# Editing a minibinder against an Ostreococcus CBS domain protein

The target is a CBS domain-containing protein from Ostreococcus, and the sequence here may be one domain of it.

Target sequence: MVPTCRDFMTPARACITATTDDTIESVVHALAYDGVGCVCVLDAGKPVGVVTKADALEWWLEKLPMDCACGAVANKAVIQASPWMTRDEVSAVLMRNRVHHVAVTDRDGVFVGLVSAWDIAREVGRAYELPFWQEFFERVRQPRLRGSRPTRSSAPAA

Its site is mostly helical and rich in aromatic side chains. The binder is a helical miniprotein of 91 residues.

Starting binder: MSAYEIFMAALADILVGYDPSDGDEAKYLRKIIKELEKLAKHAGPSDRRYIERQRELLRYILEDMDEDDKKAVSEFAQEKAEEFAKKEKKQ

In silico complex, binder last:
Amino acid sequence: MVPTCRDFMTPARACITATTDDTIESVVHALAYDGVGCVCVLDAGKPVGVVTKADALEWWLEKLPMDCACGAVANKAVIQASPWMTRDEVSAVLMRNRVHHVAVTDRDGVFVGLVSAWDIAREVGRAYELPFWQEFFERVRQPRLRGSRPTRSSAPAA
Amino acid sequence: MSAYEIFMAALADILVGYDPSDGDEAKYLRKIIKELEKLAKHAGPSDRRYIERQRELLRYILEDMDEDDKKAVSEFAQEKAEEFAKKEKKQ
């Protein structure tokens, strides 16, 4: 009855993800060109990092080699949520941890989706039927991926 | 005036002086929240509830979104406030 993360999260199939062996260049490329706010780094399906544009900027400033494996530099504690958490519960997780994205994991720790502040705000606009916000979230590009099967080999710049 | 029109008028009043080069988009969002608080105090129950829902969502944006997201909201709100102000003048 009450919506939970399963109902409003970006599902894993719609997220841009990376494995620990992917290069930081490929992660930076996804952040720069694929319209996503973050990339979730997985080890055997389990999140080991959530990389934002700010993280990528730090990598650039530290002059890390672009062929460096992202698993070597993405080892931040991943804030996680349950698929059954309500909007209010996951919002508290974001606020308490001062993060803008939370990985949603099943009982085995497997990545099943992502909740961003955008997802929460969109759900509030939907639940209260707020036309201004519904139009905003429909029209303004959100930091999430295009489609369910992103291609790494065929996307031109622009 | 409907609650939606009250909300749009508050956007127009605050954003008439919007300067994208200011660099502090959260300032404008905070001003809108304050104006909506004043308007809600004297609104009827249904209008008050609608206004308070707008305030709640703006607070999520201020506390939970990064600065680029806040800028996107402010720019969209300015665009809509200008549209509302133009329509209001024609009446």

At the start, binder helix 3 lies against target A121, V124, Y128, L130 and W133. Helix 4 meets target W118, F132, F136 and nearby charged residues, while helix 1 also reaches F132.

All structures and outcomes here are computed predictions, judged at the binding interface, and none is measured. Each variant is built from and compared with the incumbent, the best design so far.

## Q to N at position 54, L to V at 58, V to L at 73

Binder Q54 touches target L130 and hydrogen-bonds to W133. Binder L58 also rests on W133, and V73 on W133 and F136. Is a variant with all three edits going to bind the target worse?

Prediction: No, better. It becomes the incumbent.

N54 keeps the hydrogen bond but leaves L130, V58 stays on W133, and L73 adds target F132. Binder A72 eases off F136. The longer leucine may fill the aromatic cluster more fully, but no edit can be credited alone.

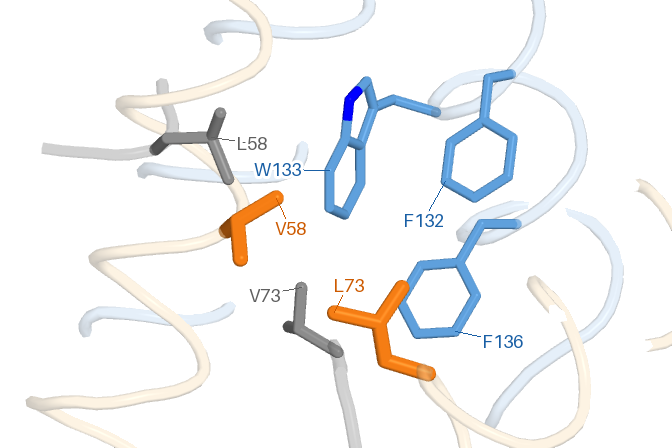
V to L at position 73 and L to V at 58, with old side chains gray, new ones orange, and target F132, W133 and F136 blue. In every panel, a dashed line is a polar contact in that particular model; the discussion ignores those that don't recur across predictions.

## Y to H at position 60

Binder Y60, in helix 3, lies against target I120 and A121. Suppose someone swaps in histidine. Would that be an upgrade for binding?

Prediction: No, more of a wash. The incumbent stays.

H60 makes no lasting target contact, which suggests that the tyrosine's packing contributes little.

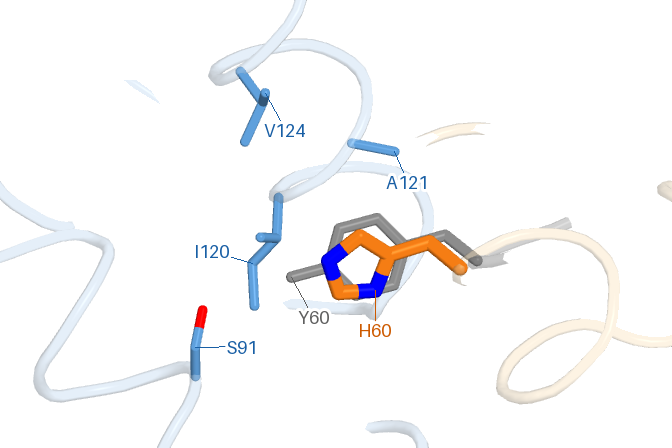
Y to H at position 60, beside target I120 and A121.

## F to L at position 7, R to K at 53, A to I at 72

Binder F7 meets target F132, R53 lies along target Y128 and L130, and A72 grazes target F136 and V140. Is the edits' combined effect on affinity enhancing, neutral or detrimental?

Prediction: Detrimental, and strongly so.

The variant cannot be placed reliably on the target. Losing an aromatic ring, changing the basic group or adding bulk could each disturb the fit, and this variant does not separate them.

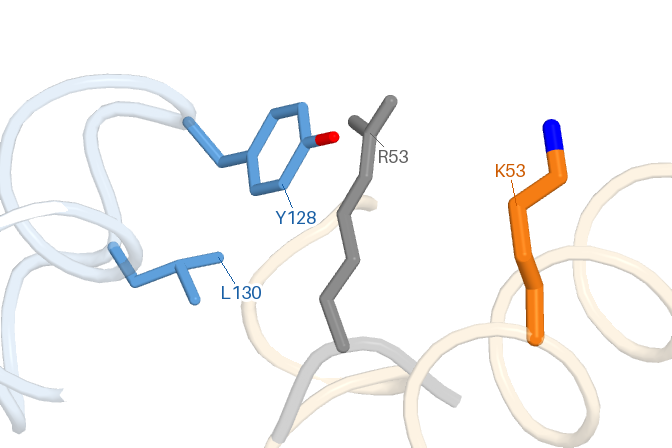
R to K at position 53, overlaid on the incumbent's pose near target Y128 and L130.

## M to L at position 65

Binder M65, in the loop after helix 3, nestles against target A117 and W118. Is the leucine variant going to bind worse?

Prediction: Yes, far worse.

No dependable bound arrangement emerges. Both residues are hydrophobic, so shape probably matters: slender, flexible methionine may fit beside the tryptophan where branched leucine cannot.

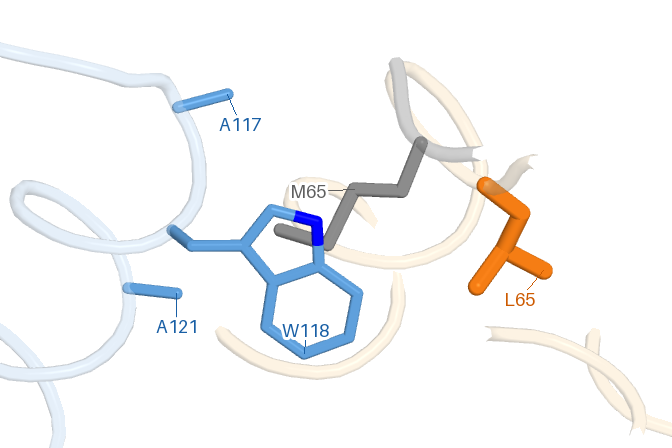
M to L at position 65, with target A117, W118 and A121.

## D to E at position 66

Binder D66, in the same loop, only brushes target K53. Would swapping in glutamate be an upgrade for binding?

Prediction: No, a wash, and the edit is not kept.

Despite its longer reach, E66 finds no steady partner. This position seems too peripheral for the acid's length to matter.

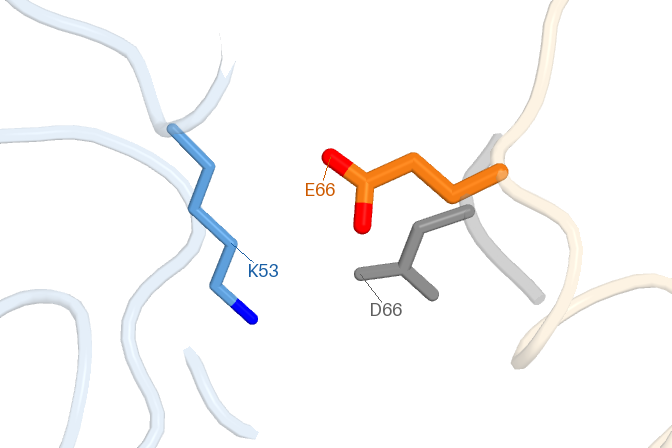
D to E at position 66, near target K53.

## R to Y at position 53

Binder R53, in helix 3, lies across target Y128 and L130. How would you classify tyrosine's effect on affinity: enhancing, neutral or detrimental?

Prediction: Detrimental.

Y53 touches the same residues, so the contacts alone do not explain the loss. Arginine's positive charge or flexible reach may suit the Y128 ring better.

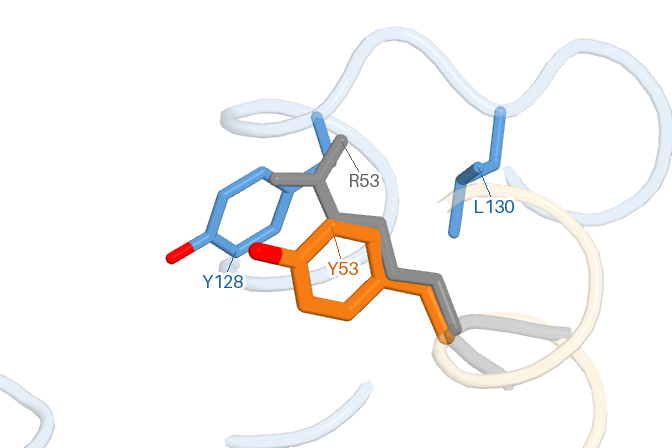
R to Y at position 53, beside target Y128 and L130.

## L to D at position 73

Binder L73, in helix 4, sits among target F132, W133 and F136. Is the aspartate variant going to bind worse?

Prediction: Yes, far worse.

The binder's placement becomes uncertain. A likely reason is that burying a carboxylate among aromatic rings strips away its water without supplying a countercharge.

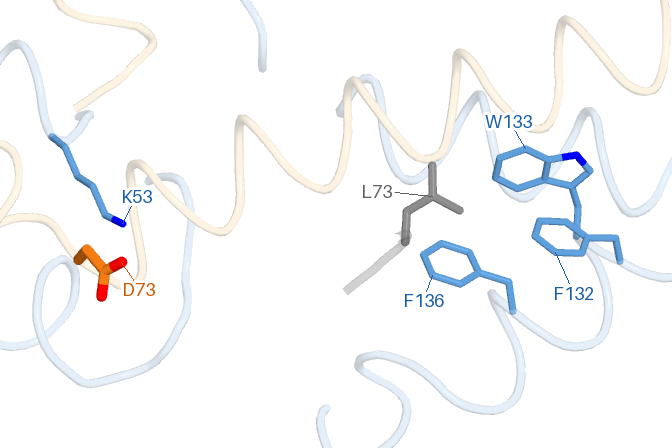
L to D at position 73, overlaid on the incumbent's pose with target F132, W133 and F136.

## L to A at position 57

Binder L57, in helix 3, reaches target A121, V124 and W133. Suppose alanine takes its place. Would that be an upgrade for binding?

Prediction: No, a large downgrade.

A57 retains only W133. Binder N54 picks up target L130, and binder Y60 touches and hydrogen-bonds to target S91, but these gains apparently cannot offset the lost hydrophobic packing.

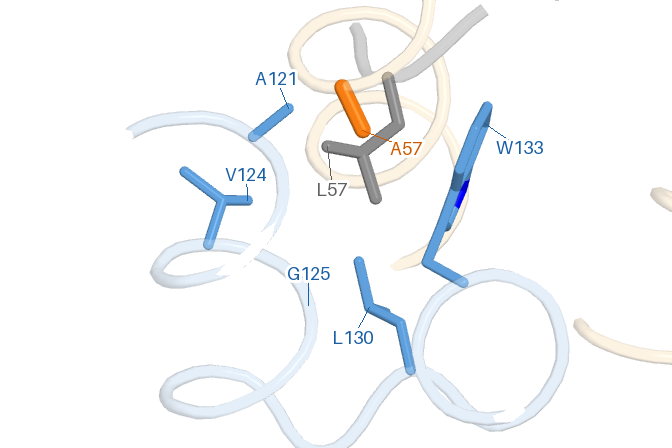
L to A at position 57, with target A121, V124 and W133.

## L to M at position 57, I to E at 61, F to E at 76

Binder L57 contacts target A121, V124 and W133, and I61 also leans on W133. Binder F76 spans target F132, E135, F136 and R139. Are these edits together enhancing, neutral or detrimental for affinity?

Prediction: Severely detrimental.

The modelled complex is too uncertain to read contacts from. Placing acids against aromatic surface is a plausible cause, though the blame cannot be divided among the edits.

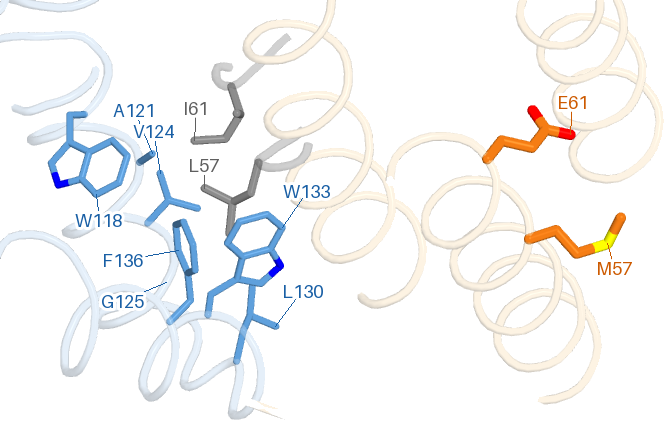
L to M at position 57 and I to E at 61, overlaid on the incumbent's pose near target A121, V124 and W133.

## E to S at position 63

Binder E63, late in helix 3, makes only glancing contact with target H100. Is the serine variant going to bind worse?

Prediction: Yes, far worse.

S63 has no steady target contact, but so small a change hardly explains the drop. Glutamate may matter through its charge or by stabilizing the helix.

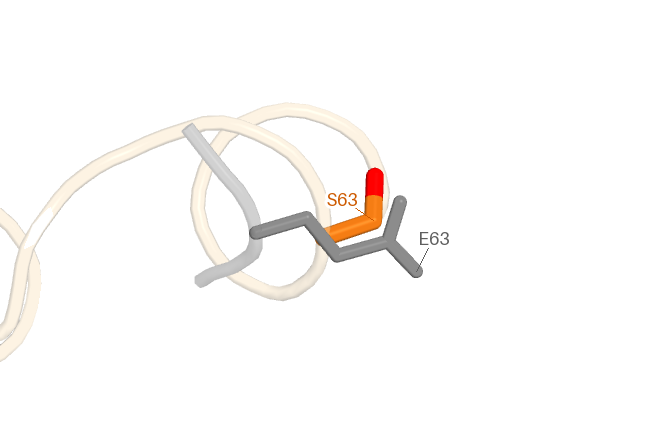
E to S at position 63, with no target residue near enough to draw.

## R to E at position 53

Binder R53 brings a positive charge to target Y128 and L130. Would swapping in glutamate be an upgrade for binding?

Prediction: No, a steep downgrade.

The variant has no trustworthy placement. Aromatic faces tend to favor cations, so a shorter, negative side chain may be a poor neighbor for Y128.

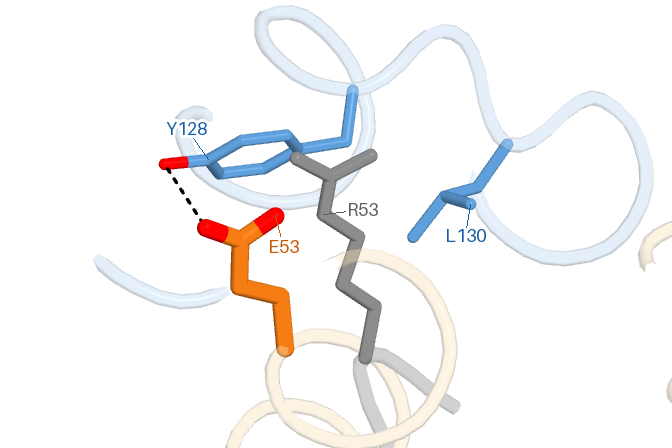
R to E at position 53, with target Y128 and L130.

## R to N at position 53

Here a short, uncharged amide replaces binder R53 against target Y128 and L130. Is its effect on affinity enhancing, neutral or detrimental?

Prediction: Detrimental.

N53 keeps both partners. Tyrosine and asparagine each cost less than glutamate, a pattern consistent with a preference for positive charge.

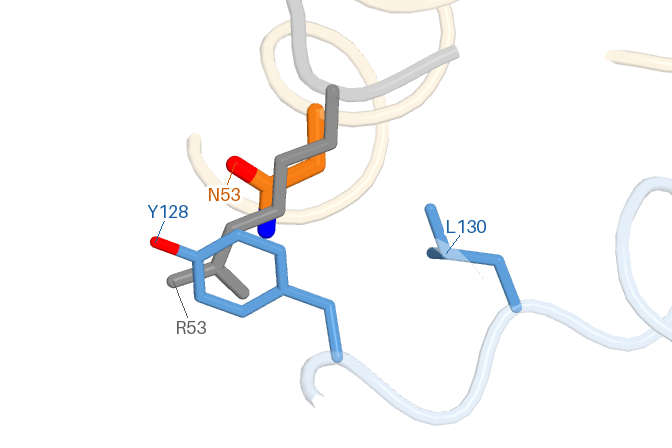
R to N at position 53, next to target Y128 and L130.

## E to Y at position 63

Binder E63 just skims target H100. Is a variant with a bulky tyrosine here going to bind worse?

Prediction: Yes, worse.

Y63 also just skims H100, so the contacts again offer little explanation. Both replacements remove a negative charge, and serine's weaker helix preference might account for its larger loss.

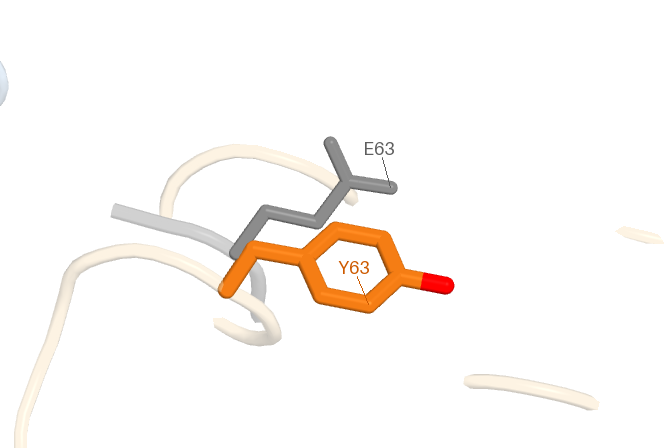
E to Y at position 63, with no target residue in drawing range.

## D to N at position 64

Binder D64, at the end of helix 3, rests against target H100 and A117. Suppose someone swaps in asparagine. Would that be an upgrade for binding?

Prediction: Yes, an upgrade. This variant becomes the incumbent.

N64 touches target M95, H100 and A117 only lightly, so tighter packing is an unlikely explanation. A neutral amide may be easier to accommodate than a charge beside this partly nonpolar patch.

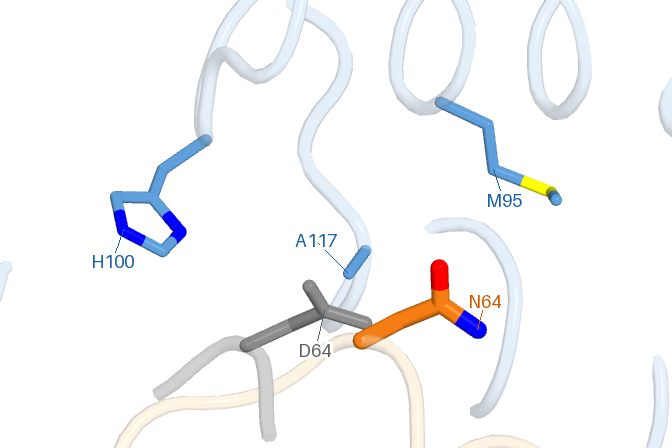
D to N at position 64, with target M95, H100 and A117.

## D to Q at position 69

Binder D69, early in helix 4, lies against target W118. How would you classify glutamine's effect on affinity: enhancing, neutral or detrimental?

Prediction: Enhancing. The edit joins the incumbent.

Q69 has the same partner. Its longer, uncharged side chain probably suits the indole ring better, and glutamine also favors helices more than aspartate does.

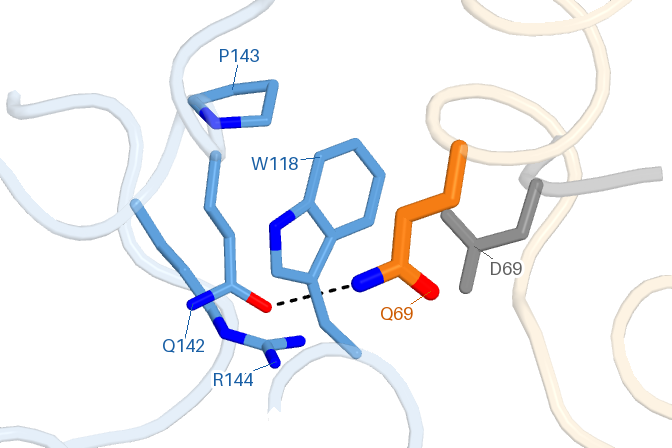
D to Q at position 69, near target W118, Q142, P143 and R144.

## F to L at position 7

Binder F7 reaches from helix 1 to target F132. Is a variant with leucine here as its only edit going to bind worse?

Prediction: Yes, far worse.

L7 still meets F132, and binder M8 now joins it. Mere contact seems insufficient: phenylalanine's flat ring may pair better with the target's ring or brace the binder's helices. This edit may also have contributed to the loss when it was combined with others.

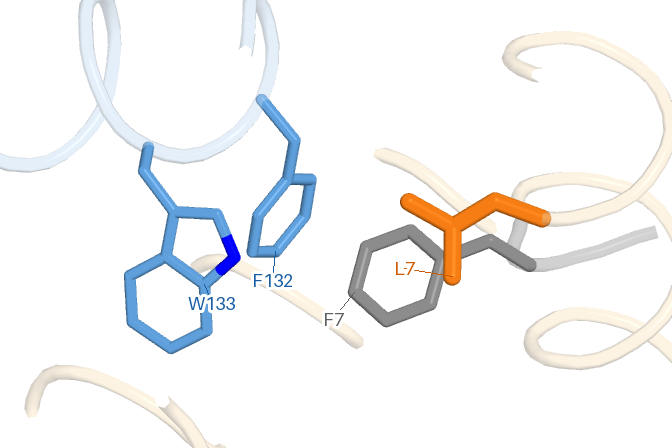
F to L at position 7, beside target F132 and W133.

## F to W at position 7, L to F at 57, F to Y at 76

Binder F7 touches target F132, L57 meets target A121, V124 and W133, and F76 covers target F132, E135, F136 and R139. Would enlarging all three be an upgrade for binding?

Prediction: No, a large downgrade.

All three keep their partners. F57 adds target G125, L130 and F137, Y76 hydrogen-bonds to the F132 backbone, and binder M8 reaches F132. However, binder R53 loses L130 and binder A77 loses F132. The added bulk may distort the fit, though no single edit can be blamed.

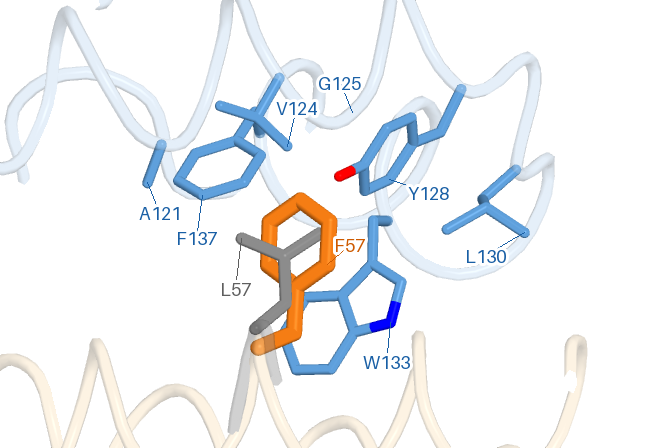
L to F at position 57, among target A121, V124, G125, L130, W133 and F137.

## Y to N at position 4

Binder Y4, in helix 1, has no lasting contact with the target. Is asparagine's effect on affinity enhancing, neutral or detrimental?

Prediction: Neutral. The incumbent stays.

N4 likewise finds no partner, which probably explains the indifference.

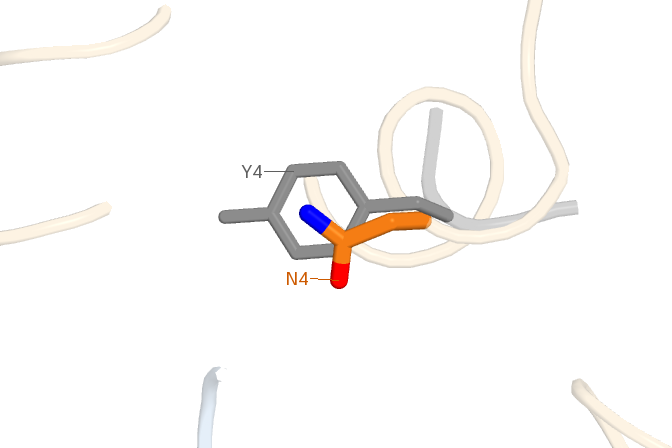
Y to N at position 4, with no target residue close enough to show.

## The resulting design

The best design carries Q to N at position 54, L to V at 58, D to N at 64, D to Q at 69 and V to L at 73. It is predicted to bind far better than the start, and its interface is modelled with confidence.

Final binder: MSAYEIFMAALADILVGYDPSDGDEAKYLRKIIKELEKLAKHAGPSDRRYIERNRELVRYILENMDEDQKKALSEFAQEKAEEFAKKEKKQ

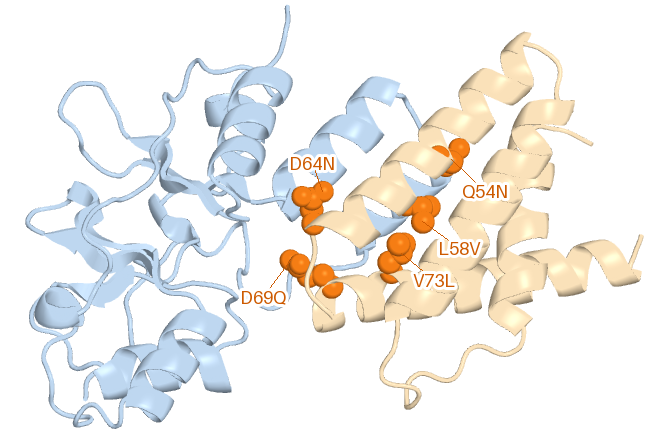
The whole final complex, with the target pale blue, the binder pale orange and side chains that differ from the start as orange spheres.

## What this target wants from a binder

The predictions favor well-fitted hydrophobic side chains around target F132, W133 and F136: phenylalanine at binder position 7 and leucine at 57 and 73. Binder L11, V58, I61 and F76 complete this surface, N54 hydrogen-bonds to target W133, and binder E79 and K80 form salt bridges with target R139 and E135, though none of these is tested alone.

Near target H100, A117 and W118, the predictions favor methionine at binder position 65 and neutral amides over aspartate at 64 and 69. They also favor arginine at 53, against target Y128 and L130, and glutamate at 63 despite its scant contact. Binder positions 4, 60 and 66 each tolerate the one replacement tried.

The predictions argue against acids facing the aromatic surface, shrinking position 57, and enlarging 7, 57 and 76 together. Even a conservative swap to leucine at 7 or 65 is expected to be costly, so shape appears to matter alongside hydrophobicity.